The starting design was a 93-residue minibinder that lay against its target, a thiol-disulfide isomerase/thioredoxin from an unclassified Flavobacterium, with its first and fourth helices.

Target sequence: MVSLKESLGKVTLIDFWASWCQPCRVANPKLVALYNEFHGKGFNIISVSLDTDASKWKNAITKDKLTWTQVSNLKEMEDPIAVQYGIELIPTTFLLDSSGRIVGIDLPHEEMKAKIKALLELK

Starting binder sequence: SDWDQFVKTLEELAAYAKGMSPKARKALEKFLKKARKILSKVNIDEMSAEELKEFRERFAKALPPDDDEDDVIEDARRQFDFRLKAIIRRREQ

Helix 4 supplied most of the interface. Its F82 sat among the target's W20, L50, E76, M77 and L89, while nearby basic side chains paired with the target's E76, E78 and E88. Helix 1 rested on the target's Q22, V26 and L89. All structures and effects on binding described here were computed, not measured. Each mutant was built on the best design so far, and its substitutions were carried forward only if it took that design's place.

## Mutant 1

When D to N at position 75 and K to R at position 85 were modeled, the complex was stabilized, and both were kept. N75 stayed on the target's W20 but left Q22. R85 preserved the lysine's salt bridge to target E76, and the binder's R78 formed another. Removing a negative charge beside R78 may have freed it to do so.

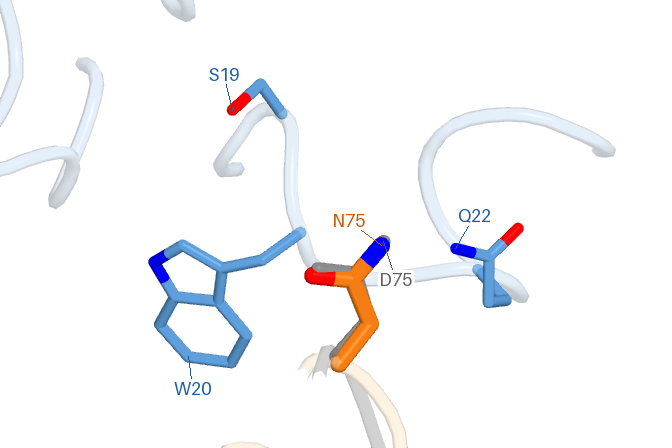
D to N at position 75 near target S19, W20 and Q22, with the old side chain gray, the new one orange and target residues blue. These views use one predicted model apiece and draw its polar contacts as dashes; a bond that most other predictions lack is treated as absent in the text.

## Mutant 2

E to F at position 12, A to H at 86, R to Y at 89 and R to K at 90 were evaluated together, and the prediction was strongly unfavorable. No reliable binding arrangement emerged. Tyrosine could not reproduce R89's salt bridge to target E78, and histidine may have crowded target E88, but no cause was isolated.

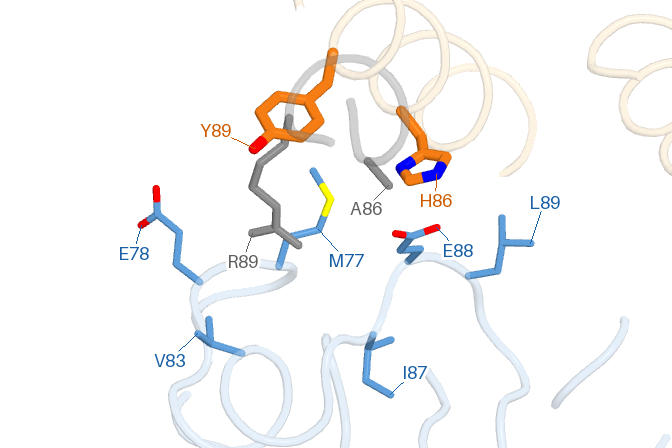
A to H at position 86 and R to Y at 89, near target M77, E78 and E88.

## Mutant 3

The predicted effect of R to L at position 83 was stronger binding, and the substitution was retained. Arginine had made a salt bridge and a backbone hydrogen bond with target E88. Leucine gave up both but still touched target L89, which the binder's K8 now also reached. A nonpolar neighbor apparently suited this leucine better, perhaps because shielding a charge from water is costly.

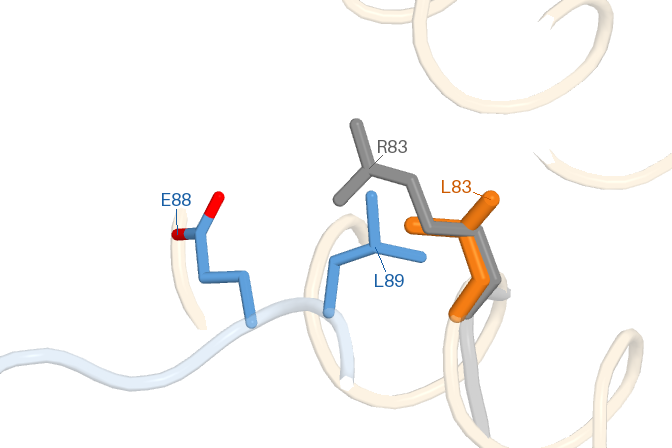
R to L at position 83, beside target E88 and L89.

## Mutant 4

With Y to F at position 16, N to G at 43, V to L at 72 and A to S at 76, predicted binding came out stronger, and all were adopted. F16 kept the tyrosine's contacts with target Q22 and V26, suggesting that the hydroxyl was dispensable. The binder's S76 gained a hydrogen bond to target Q22, and K8 a salt bridge to target D106. L72 only grazed the target, and G43 made no lasting contact.

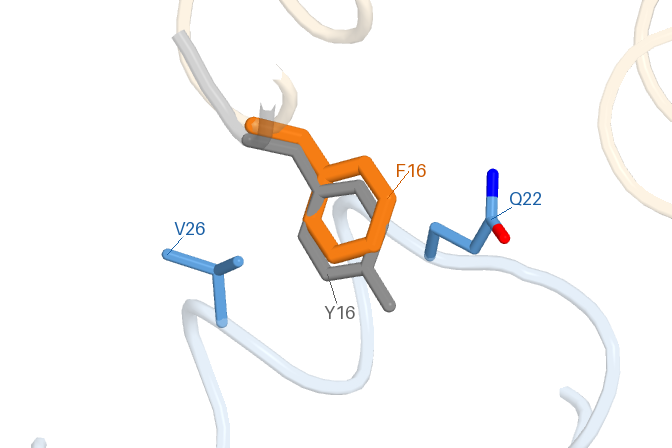
Y to F at position 16, beside target Q22 and V26.

## Mutant 5

In the mutant with Q to E at position 5, E to A at 12 and Q to E at 79, predicted recognition of the target was much poorer. Q79 had hydrogen-bonded to the backbone of target I90, whereas E79 turned toward target W20, C21 and Q22. Glutamate lacks the amide's hydrogen-bond donor, and at position 5 it put negative charge near target E88. A12 still touched target P23, but the binder's K8 lost its contacts.

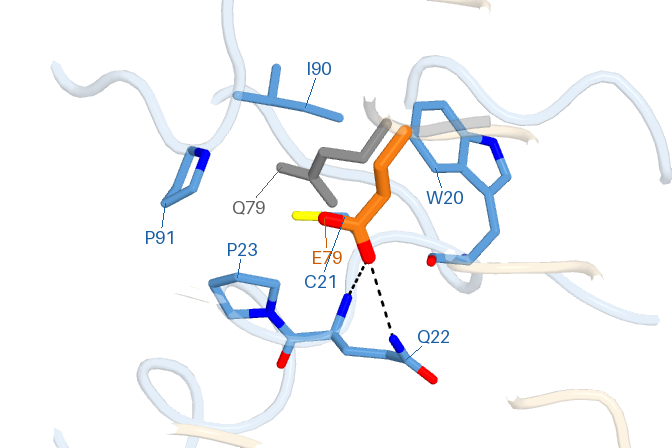
Q to E at position 79, among target W20, C21, Q22, P23 and I90.

## Mutant 6

Once F to W at position 82 was made, the modeled interaction was severely undermined. Tryptophan kept the same target neighbors and even added a hydrogen bond to the E88 backbone. Elsewhere, the binder's K8 lost its salt bridge to target D106, and R90 no longer lay against target E88. The larger ring may have fitted only by displacing the rest of the binder.

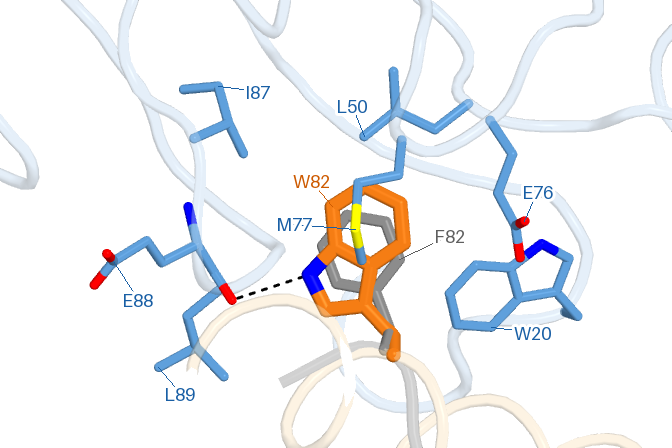
F to W at position 82, among target W20, L50, E76, M77 and E88.

## Mutant 7

When F to L at position 16, R to Q at 78, A to V at 86 and R to L at 89 were modeled, the complex was greatly destabilized. L16 and V86 each touched more of the target. However, Q78 lost the arginine's bonds to target T52 and E76, and the binder's L89 lost those to target E78 and the M77 backbone. Added nonpolar contact seemingly could not replace these polar links.

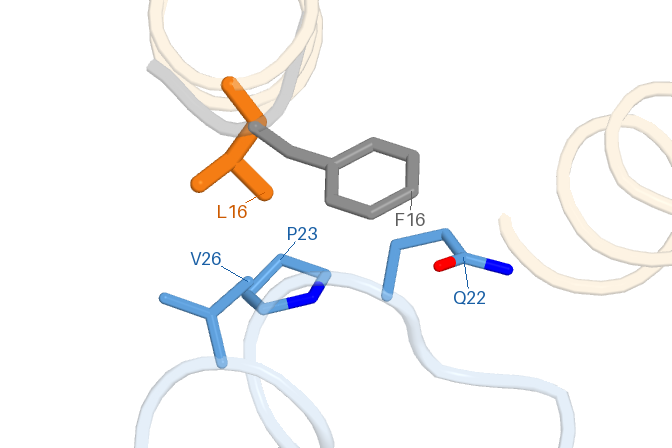
F to L at position 16, beside target Q22, P23 and V26.

## Mutant 8

F to Y at position 16, L to F at 72, F to N at 82 and L to E at 83 were assessed jointly, and the prediction was highly unfavorable. The binder could not be placed with confidence. Plausibly, asparagine left the target's pocket at W20, L50 and M77 underfilled, while glutamate at 83 repelled target E88.

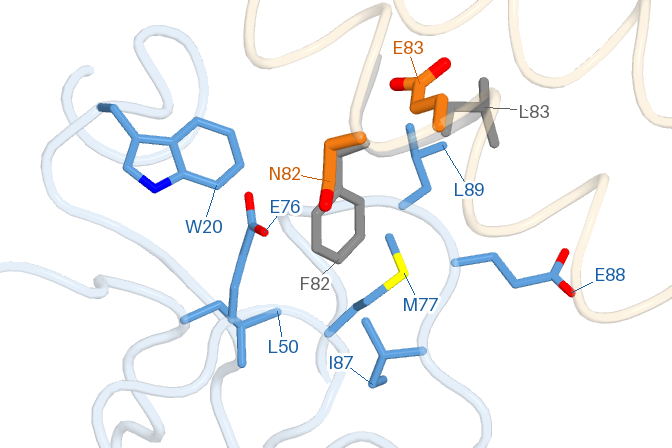
F to N at position 82 and L to E at 83, laid onto the earlier design's pose near target W20, L50, M77 and E88.

## Mutant 9

K to S at position 8 and A to G at 86 were together predicted to give weaker binding. Serine lost the lysine's contact with target L89 and its salt bridge to target D106. Glycine only brushed target E88, where alanine had rested, and may also have loosened the helix.

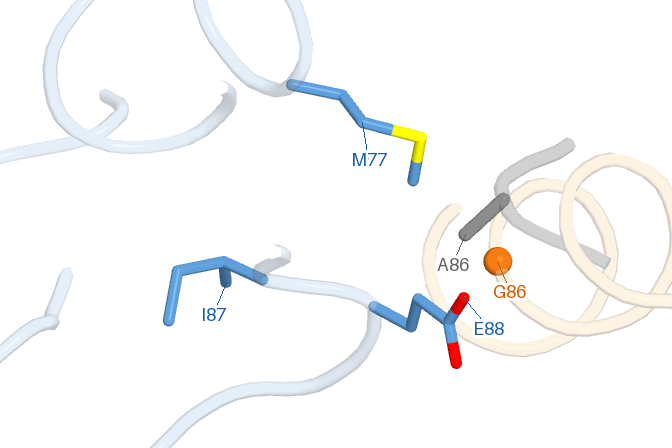
A to G at position 86, near target M77, I87 and E88.

## Mutant 10

With Q to W at position 5 and R to Y at 85, predicted binding came out far weaker, and no dependable complex was obtained. Tyrosine removed the charge that had paired with target E76, while tryptophan added bulk where glutamine had skimmed target E88 and L89. Either could have been responsible.

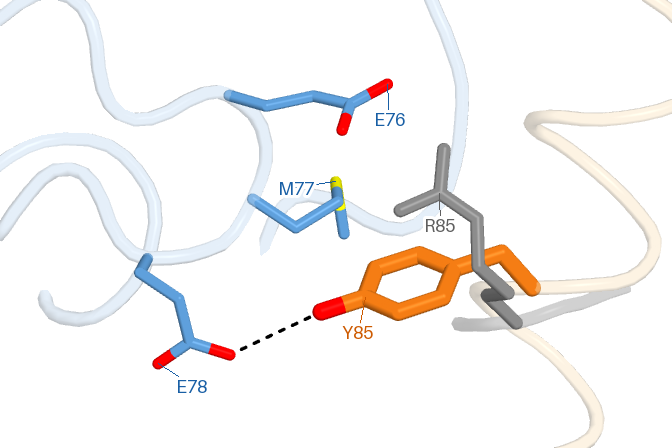
R to Y at position 85, near target E76, M77 and E78.

## Mutant 11

In the mutant with Q to K at position 5 and T to V at 9, predicted recognition was better, and both were carried forward. K5 formed a salt bridge with target E88, while V9, like threonine, made only glancing contact with target L89. Charge pairing was a plausible explanation, consistent with the poor showing of the mutants with glutamate or tryptophan at position 5.

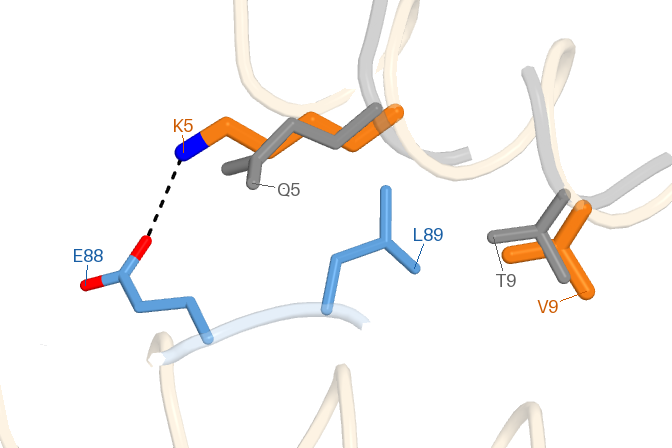
Q to K at position 5 and T to V at 9, beside target E88 and L89.

## Mutant 12

Once K to E at position 23, P to A at 64 and R to K at 89 were made, the modeled interaction was essentially preserved, and the best design so far stood. Binder positions 23 and 64 had no stable target contact. K89 lost the arginine's contacts with target M77 but kept the salt bridge to target E78, suggesting that charge mattered most here.

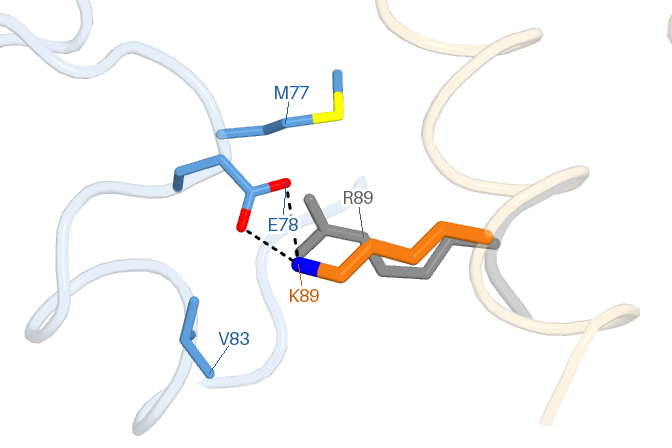
R to K at position 89, near target M77, E78 and V83.

## Mutant 13

When Q to L at position 79, F to K at 82 and R to L at 89 were modeled, the complex was sharply destabilized and its geometry became uncertain. Lysine brought charge to a largely nonpolar pocket, and the leucine side chains could make neither the hydrogen bond to target I90 nor the salt bridge to target E78. All these changes may have contributed.

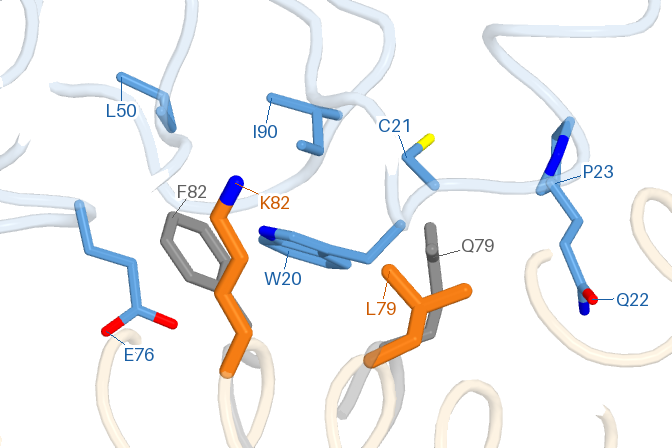
F to K at position 82 and Q to L at 79, laid onto the earlier design's pose near target W20, P23, L50 and I90.

## Mutant 14

L to E at position 13, M to L at 20 and D to P at 68 were evaluated together, and the prediction was favorable, so they were kept. E13 retained the leucine's contact with target P23 and added a hydrogen bond to target Q22, whose amide suited a polar partner. That glutamine also exchanged its bond to the binder's S76 for a backbone hydrogen bond with L72. The binder's L20 and P68 lay in loops without persistent target contact, so any contribution was presumably indirect.

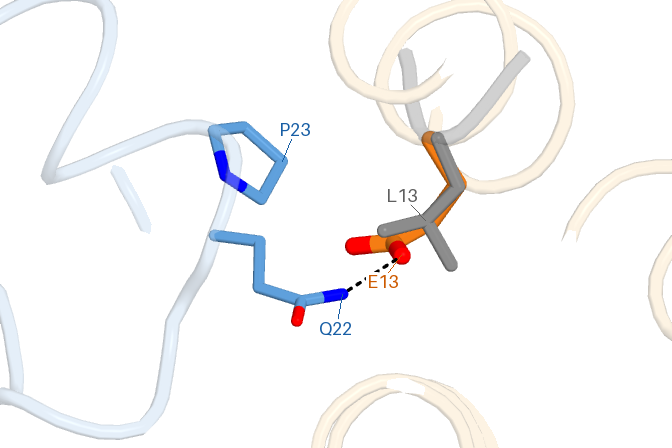
L to E at position 13, beside target Q22 and P23.

## Mutant 15

N to L at position 75 and A to H at 86 were together predicted to give much weaker binding. L75 still touched target W20 and Q22, and H86 reached target M77 as well as E88. Yet the binder's R78 lost its hydrogen bond to target T52, and R90 its close fit against target E88. Extra bulk may have shifted helix 4.

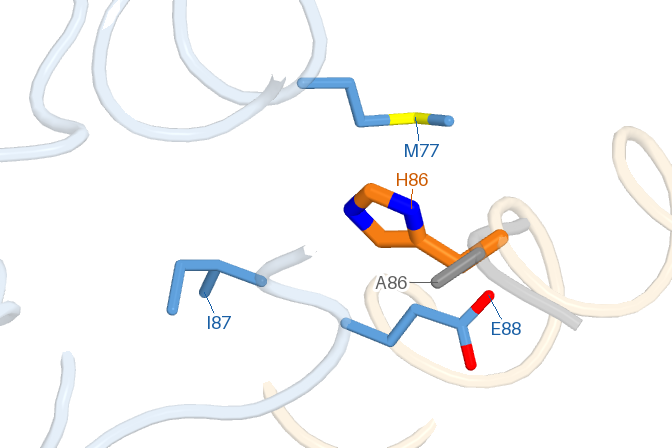
A to H at position 86, near target M77, I87 and E88.

## Mutant 16

With E to R at position 12, L to A at 28, F to L at 82 and R to K at 90, predicted binding came out far weaker. L82 stayed in the pocket but traded target E88 and L89 for I90, and K90 lost the salt bridge to target E88. R12 moved from target P23 to L89, A28 lost a marginal contact, and the binder's E13 released target Q22 and P23. Both helices appeared to have been disturbed.

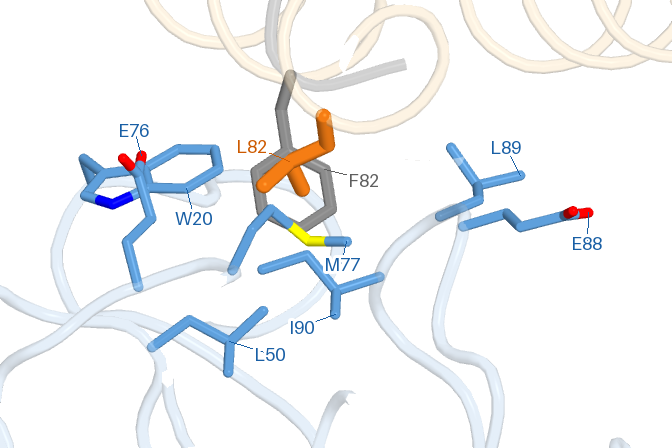
F to L at position 82, among target W20, L50, M77, L89 and I90.

## Mutant 17

In the mutant with E to F at position 12, D to R at 71 and Q to V at 79, predicted recognition was poorer. F12 extended from target P23 to P91, but V79 gave up the hydrogen bond to the target's I90 backbone and touched W20 instead. R71 also brought positive charge near target K56. These costs probably outweighed the added ring contact.

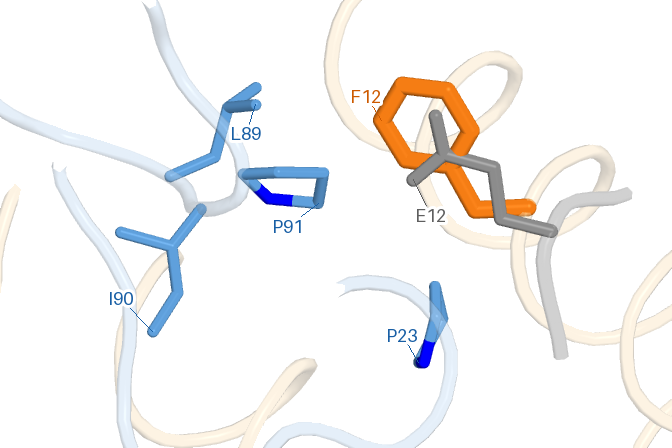
E to F at position 12, near target P23, L89, I90 and P91.

## The final design

Mutant 14 was the best overall. It carried the substitutions of mutants 1, 3, 4, 11 and 14, had a confidently modeled interface, and was predicted to bind far better than the starting design.

Final binder sequence: SDWDKFVKVLEEEAAFAKGLSPKARKALEKFLKKARKILSKVGIDEMSAEELKEFRERFAKALPPDDPEDDLIENSRRQFDFLLRAIIRRREQ

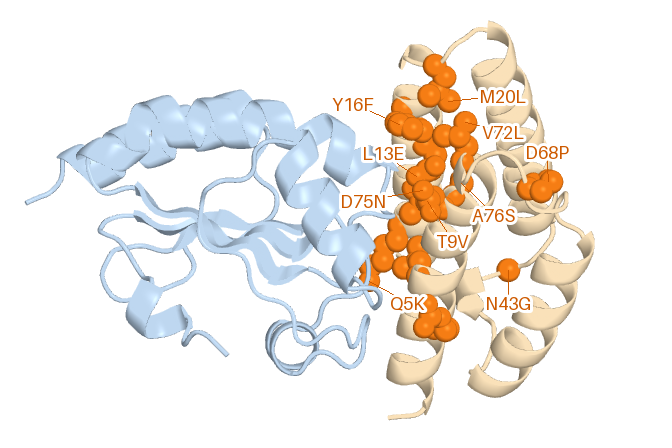
The whole final complex, with the target pale blue, the binder pale orange and side chains that differ from the start as orange spheres.

The predictions favored a binder anchored by phenylalanine at position 82, in the target's pocket at W20, L50 and M77, with leucine at 83 against target L89. Only these positions were tested singly, so the other preferences were less certain. Positive side chains were favored around this center: binder positions 78 and 85 facing target E76, 89 facing E78, 5 and 90 facing E88, and 8 facing D106. Arginine or lysine served at 89. Elsewhere, the favored binder had glutamine at 79 for the target's I90 backbone, asparagine at 75 on target W20, glutamate at 13 for target Q22, phenylalanine at 16 on target V26, and a small alanine at 86.

The predictions argued against larger, smaller or charged replacements for F82, bulk or glycine at position 86, replacing Q79, removing the positive charges listed above, and adding like charges beside target E88 or K56.